# Refining a minibinder against a hydrogenase maturation protease

The target is a hydrogenase maturation protease from Thermoplasmata.

Target sequence: MSKIIVGVGNPLLGNDGIGIIIADMLRDMFKDIYYDIKIESSMAGGIEICEMIAGFDFAIIIDAYMGENEGNVRELSIDEYEGRVSHDVNFASAYNTLKNYIKMPELRIIGIEISDVDFGEISEEVKKAIPVVLNKIEEIMREKNACRES

Starting binder sequence: SRKERFRELLQYMSGRSLVAFLLGEPPPEIPGLTDADLDEAADLLRELQETDPAGFDEIVREWYRR

Folding the sequences together gives this model.
Amino acid sequence: MSKIIVGVGNPLLGNDGIGIIIADMLRDMFKDIYYDIKIESSMAGGIEICEMIAGFDFAIIIDAYMGENEGNVRELSIDEYEGRVSHDVNFASAYNTLKNYIKMPELRIIGIEISDVDFGEISEEVKKAIPVVLNKIEEIMREKNACRES
Amino acid sequence: SRKERFRELLQYMSGRSLVAFLLGEPPPEIPGLTDADLDEAADLLRELQETDPAGFDEIVREWYRR
Repeated sequence: MSKIIVGVGNPLLGNDGIGIIIADMLRDMFKDIYYDIKIESSMAGGIEICEMIAGFDFAIIIDAYMGENEGNVRELSIDEYEGRVSHDVNFASAYNTLKNYIKMPELRIIGIEISDVDFGEISEEVKKAIPVVLNKIEEIMREKNACRES
Repeated sequence: SRKERFRELLQYMSGRSLVAFLLGEPPPEIPGLTDADLDEAADLLRELQETDPAGFDEIVREWYRR
């Protein structure tokens, strides 16, 4: 089972960089444990992310989303994720269109709620989300490896 | 034929341009294609999806197989 994790955001925009920070941490954590997983970081829109995950069996997207409960971590449906990645193209529409033509992965989306993108640093509330996201991803990885012994 | 012309026009597209095109979004500038070529591709897309959706789907799948 080929797997990809994509951390999405802009590290120059404070809390919006959290997905990329987590992807970097996962890259270190997983390098000696999982050998068939690709870990990428992206500042791009929804179409680029869909192209990036195309052909994989399984994908996790880690991204911030706007809300009032800063630091909250939720698994999002593809419909709930819409609009966060691109102003012009809904990620859900691109994903659903592409899967008519090529292999698209089973998808899990981990969202970190942020209230502002103009902070220079990651807020303390968002930093507290880091271990929650890492534990969730480790749990998902155990679930996927339980279906295939490695 | 219309299918052959459509295949020809798709050969100029990148993966990102093709997805944008399939969604009806304005694609980025595509080297080698004029605005008239893009208008023709859009017309062919609408026609083929309506008249031969299975044939249309196969042309797009062929593109990704390359």

All structures and binding effects described here come from computational prediction, not from laboratory measurement.

## Step 1: R16K/A20L/E25K

R16K/A20L/E25K is predicted to be beneficial. In the binder's second helix, K16 keeps the arginine's salt bridge to target E48 and backbone hydrogen bond to E51, and adds packing against I47. Where A20 only grazes target I47, leucine reaches both I47 and H87. Loop position 25, previously without steady contact, now rests on target V89. Broader nonpolar contact probably helps, though no single substitution can be credited. This variant becomes the parent sequence.

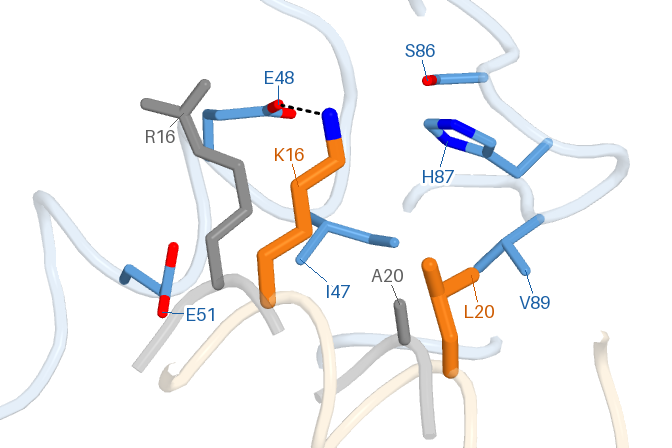
R16K and A20L near target I47, E48, E51 and H87, with old side chains gray, new ones orange and target residues blue. Here and below, any dashes link polar atoms that lie close in one sampled model; some don't hold up in repeat predictions, and the text doesn't count them.

## Step 2: V19A/D57L

V19A/D57L is predicted to bind much worse. In the parent sequence, V19 in helix 2 sits against target I47, A94 and L98, and D57 in helix 4 against Y101. The variant cannot be placed reliably, so its contacts are unknown, but alanine may leave that hydrophobic patch underfilled. Neither substitution is kept.

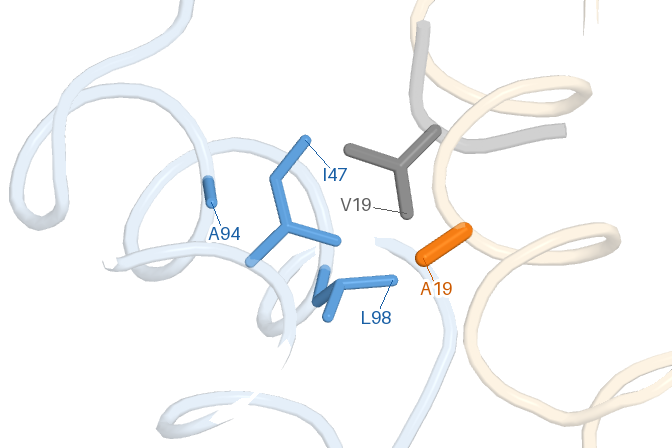
V19A beside target I47, A94 and L98.

## Step 3: L23M/Y64F

The predicted effect of L23M/Y64F is negative. In helix 2, methionine adds target A94 to the leucine's contacts with V89, S93 and T97. In helix 4, F64 keeps target L98 and I102 but loses Y101, which binder F56 now touches. The binder also loses contacts from K16 to E51, L20 to H87 and L22 to T97, which may outweigh the gains. The parent sequence stands.

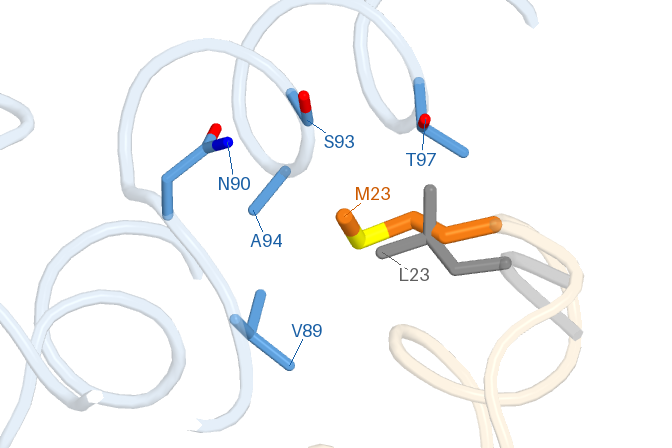
L23M among target V89, S93, A94 and T97.

## Step 4: E4A/G15V/V19A/D57L

E4A/G15V/V19A/D57L is predicted to bind much better. Binder G15 hardly reaches target E51, whereas valine packs against E51, L98 and I102 and forms a backbone hydrogen bond to E51. A19 retains target I47 and L98, and L57 still lies against Y101. Binder S14 and Q49 gain hydrogen bonds to target E51 and Y101, respectively, while V60 and R61 lose their contacts.

V19A/D57L was predicted to be damaging in step 2, so the difference lies with E4A/G15V. Position 4 has no steady contact before or after, making V15 the likelier cause. It sits one helical turn from position 19 and may supply the bulk that alanine gives up. All four substitutions are carried forward.

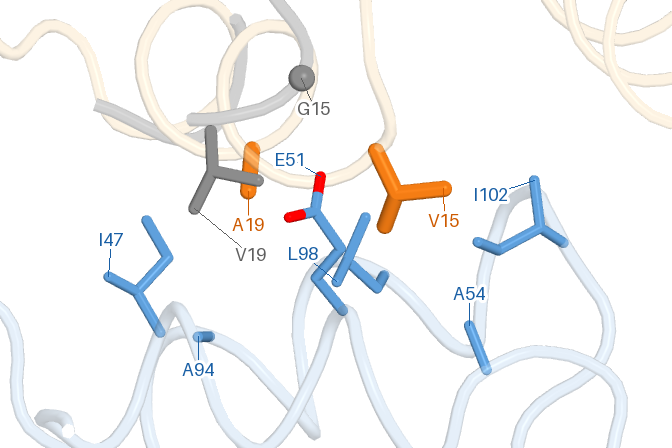
G15V and V19A against target I47, E51, L98 and I102.

## Step 5: S14E/K16M/K25R/Y64F

S14E/K16M/K25R/Y64F is predicted to be strongly deleterious, and no dependable complex emerges. E14 puts a negative charge where serine hydrogen-bonds to target E51. Methionine cannot reproduce K16's salt bridge to target E48 or its hydrogen bond to H87, which the parent sequence now has. Both changes plausibly suit this acidic patch poorly, although the substitutions at 25 and 64 may contribute. The variant is dropped.

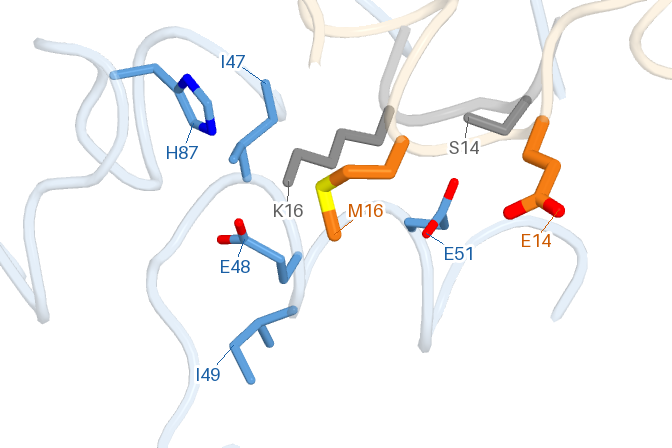
K16M and S14E near target E48, E51 and H87, overlaid on the parent sequence's pose.

## Step 6: L20A/L23F/L57M

With L20A/L23F/L57M, predicted binding falls sharply and the binder's position becomes uncertain. Alanine likely gives up L20's reach to target H87, while a rigid ring at 23 may fit poorly against V89, S93 and T97. L57M, beside target Y101, is chemically milder, but its effect cannot be separated. All three leucines stay.

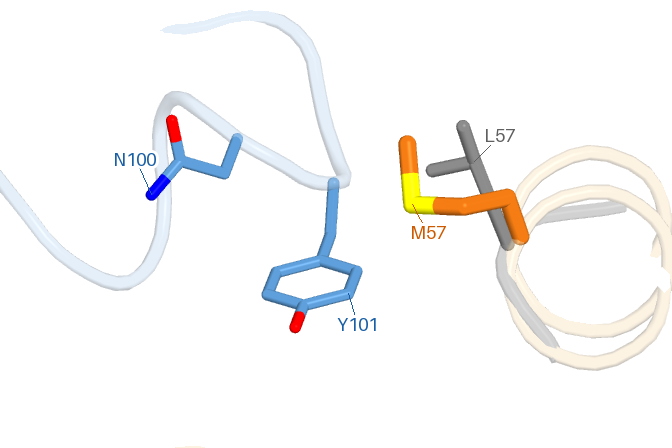
L57M near target N100 and Y101, superimposed on the parent sequence's pose.

## Step 7: L20D/L23M

L20D/L23M is predicted to be highly damaging, leaving no trustworthy pose. Methionine fitted at 23 in the step 3 model, so suspicion falls on D20, a short, charged side chain where leucine covers target I47 and H87. The pair is discarded.

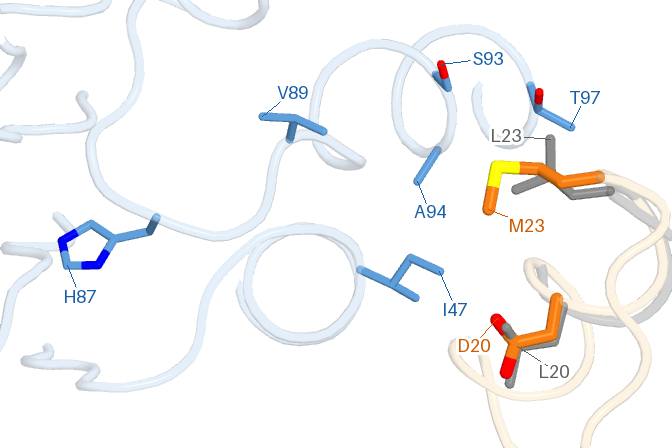
L20D and L23M near target I47, H87, V89 and T97.

## Step 8: V15L/L20W/L23D/P53E

V15L/L20W/L23D/P53E is predicted to bind far worse, with no settled placement. Larger residues at 15 and 20 may crowd the target around L98 and I47, and D23 brings charge to a site that leucine fills by packing. Binder P53 has no steady contact to lose. The parent sequence is unchanged.

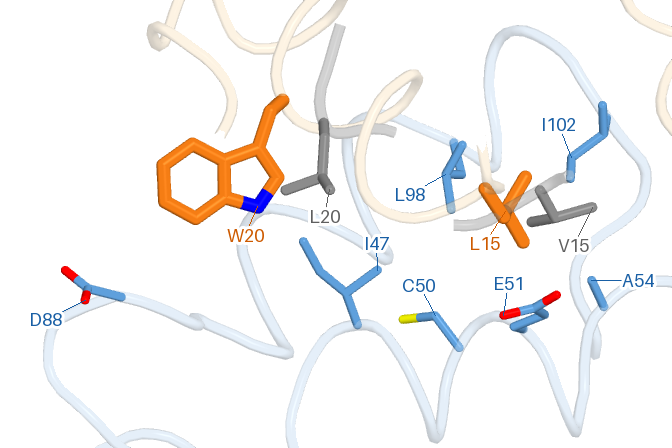
V15L and L20W near target I47, E51, L98 and I102.

## Step 9: V15G/K16R/R46A/Y64F

For V15G/K16R/R46A/Y64F, the predicted effect is strongly negative and the docking unresolved. Glycine removes the side chain that meets target L98 and I102, leaving small residues at both 15 and 19, as in step 2. That echo supports a role for V15, though three other substitutions accompany its loss. None is retained.

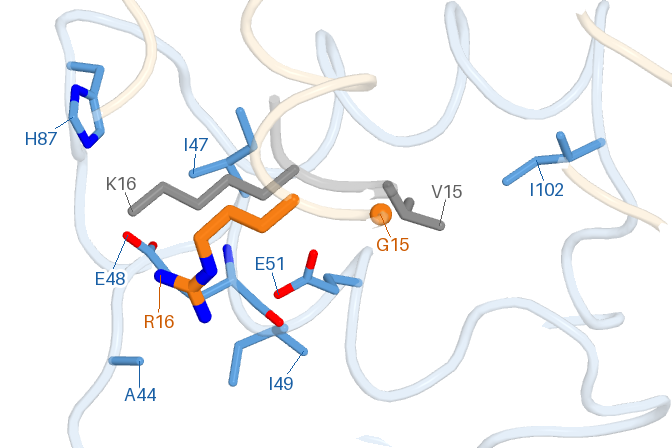
V15G and K16R near target E48, E51 and I102, laid over the parent sequence's pose.

## Step 10: K16F/L22A/Q49Y/Y64I

K16F/L22A/Q49Y/Y64I is predicted to be severely deleterious. Without a credible complex, only the old contacts offer clues. F16 cannot pair with target E48, A22 shortens a side chain touching T97 and Y101, Y49 replaces a hydrogen-bonding partner of Y101, and I64 lacks the hydroxyl that reaches the backbone of G55. The set is rejected.

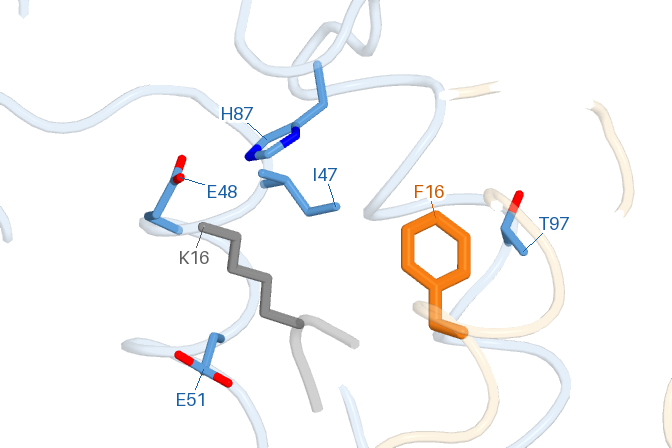
K16F near target I47, E48, E51 and H87, shown on the parent sequence's pose.

## Step 11: S14R/V15H/L23T/K25Y

Predicted binding is much worse for S14R/V15H/L23T/K25Y, whose pose is unreliable. H15 and T23 put more polar groups where the binder packs against target L98 and V89, respectively. Arginine at 14 might suit target E51, but any benefit is hidden, as is the effect of tyrosine near D88. Nothing carries forward.

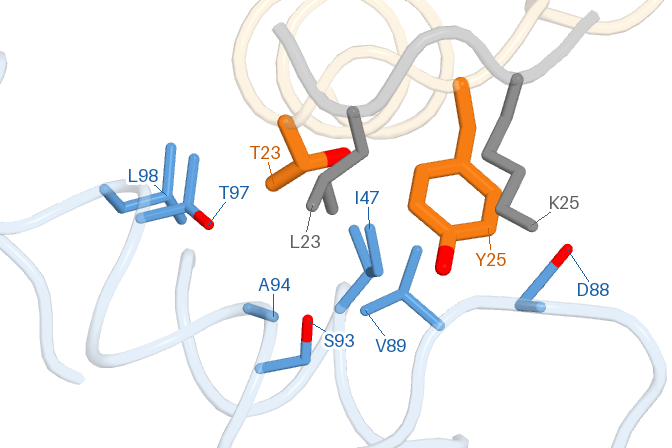
L23T and K25Y near target D88, V89, S93 and T97.

## Step 12: L20E/L23I/L57Y/Y64G

L20E/L23I/L57Y/Y64G is predicted to be very damaging and yields no convincing arrangement. E20 again puts an acid beside target I47, while G64 removes the ring touching I102 and may weaken helix 4. The effects of reshaping positions 23 and 57 cannot be disentangled from these. The parent sequence remains.

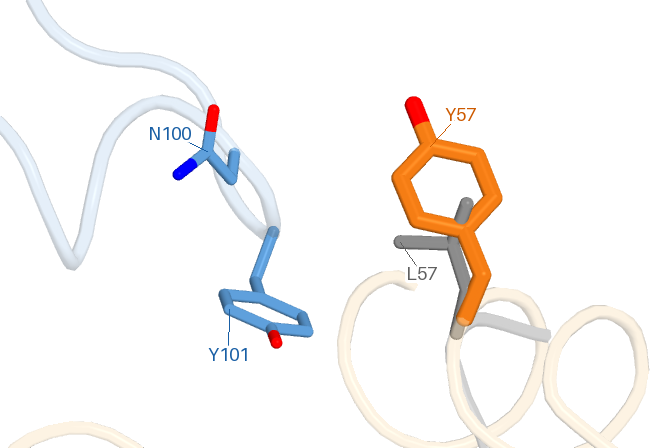
L57Y beside target N100 and Y101, placed on the parent sequence's pose.

## Step 13: L23M/Y64F

L23M/Y64F is predicted to be advantageous this time. M23 again adds target A94. F64 gives up the tyrosine's hydrogen bond to the backbone of target G55 but packs against A54, G55, I102 and K103.

In step 3, the ring began against target L98, Y101 and I102. Here it begins near G55, a setting that may suit phenylalanine better, and the earlier losses elsewhere do not recur. The same pair can thus have opposite effects in different backgrounds. Both substitutions join the parent sequence.

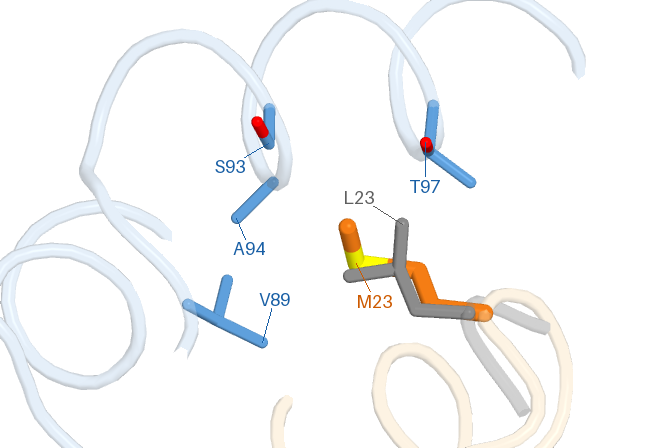
L23M against target V89, S93, A94 and T97.

## Step 14: L20T/L57A/F64Y

L20T/L57A/F64Y is predicted to bind far worse. T20 only brushes target I47, and both it and binder K16 lose H87. A57 still touches target Y101, now joined by binder V60. Y64 hydrogen-bonds to the backbone of target A54 and G55 but no longer packs against A54 or K103. The new hydrogen bonds apparently fail to repay the lost contacts, and the variant is set aside.

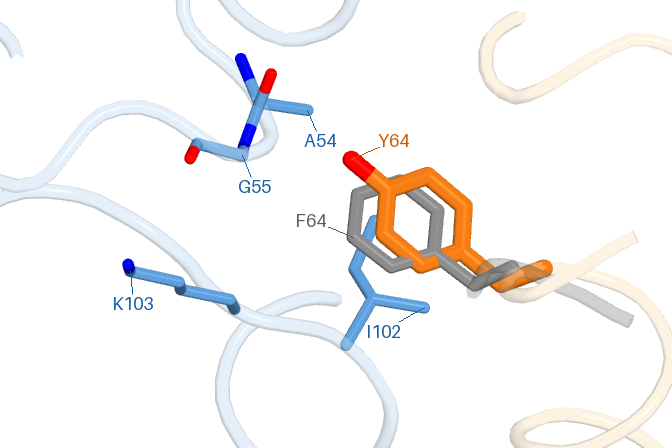
F64Y beside target A54, G55, I102 and K103.

## Step 15: K16V/M23Y

The predicted effect of K16V/M23Y is strongly negative, with no clear binding mode. Valine lacks the length and charge with which K16 engages target E48 and H87, and tyrosine may be too bulky against S93 and A94. Neither is adopted.

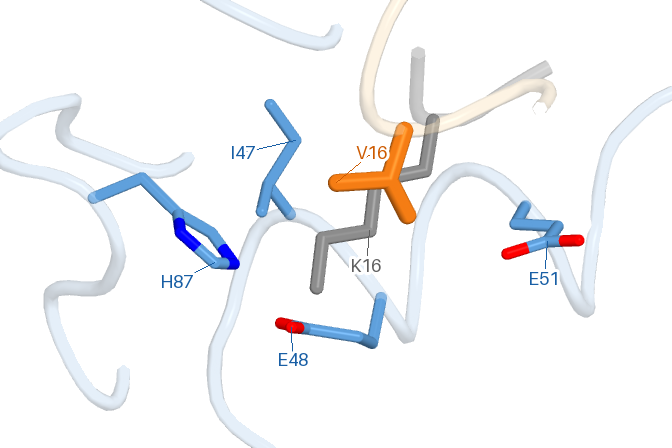
K16V near target I47, E48, E51 and H87.

## Step 16: K16M/M23A/K25R

K16M/M23A/K25R is predicted to bind much worse, and its placement is doubtful. M16 has roughly lysine's length but no charge to offer target E48, while A23 probably vacates the patch from V89 to T97. R25 preserves the charge beside target V89. The parent sequence is kept.

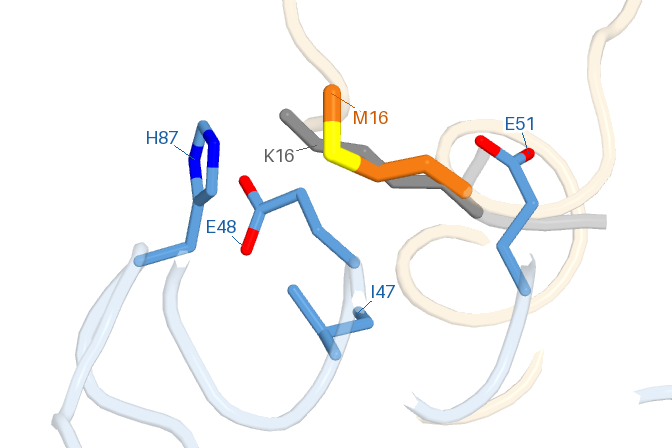
K16M near target E48, E51 and H87, mapped onto the parent sequence's pose.

## Step 17: K16R/L38R

K16R/L38R is predicted to be deleterious, though less so than the variants lacking a charge at 16. Arginine moves the salt bridge from target E48 to E51 and loses H87, while binder K25 gains a hydrogen bond to the backbone of target D88. Lysine seems the better fit, but position 38, which makes no steady contact, could matter through the binder's fold. The pair is not kept.

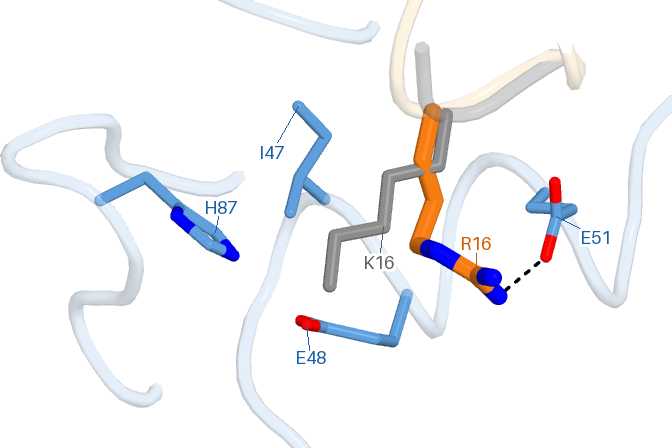
K16R beside target I47, E48, E51 and H87.

## What the predictions favor

The best design comes from step 13 and carries E4A/G15V/R16K/V19A/A20L/L23M/E25K/D57L/Y64F. It has a confidently modelled interface and is predicted to bind far better than the starting design.

Final binder sequence: SRKARFRELLQYMSVKSLALFLMGKPPPEIPGLTDADLDEAADLLRELQETDPAGFLEIVREWFRR

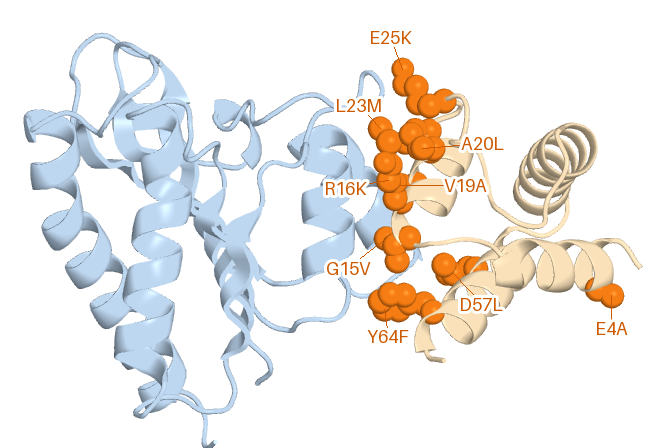
The final complex, with the target pale blue, the binder pale orange and side chains changed from the start as orange spheres.

The predictions favor a mostly nonpolar face on binder helix 2: valine at 15 against target L98 and I102, leucine at 20 against I47 and H87, leucine at 22 against T97 and Y101, and methionine at 23 across V89, S93, A94 and T97. At the acidic patch, they favor lysine at 16 for target E48 and H87, with serine at 14 hydrogen-bonding to E51. Binder Q49, F56, L57 and R61 surround target Y101, and in this background phenylalanine at 64 suits the surface around A54, G55, I102 and K103.

They disfavor small residues at both 15 and 19, an uncharged residue at 16, acids at 14, 20 or 23, shorter side chains at 20, and aromatic rings at 20 or 23. Because every step combines substitutions, these preferences are inferences that may shift with the surrounding sequence.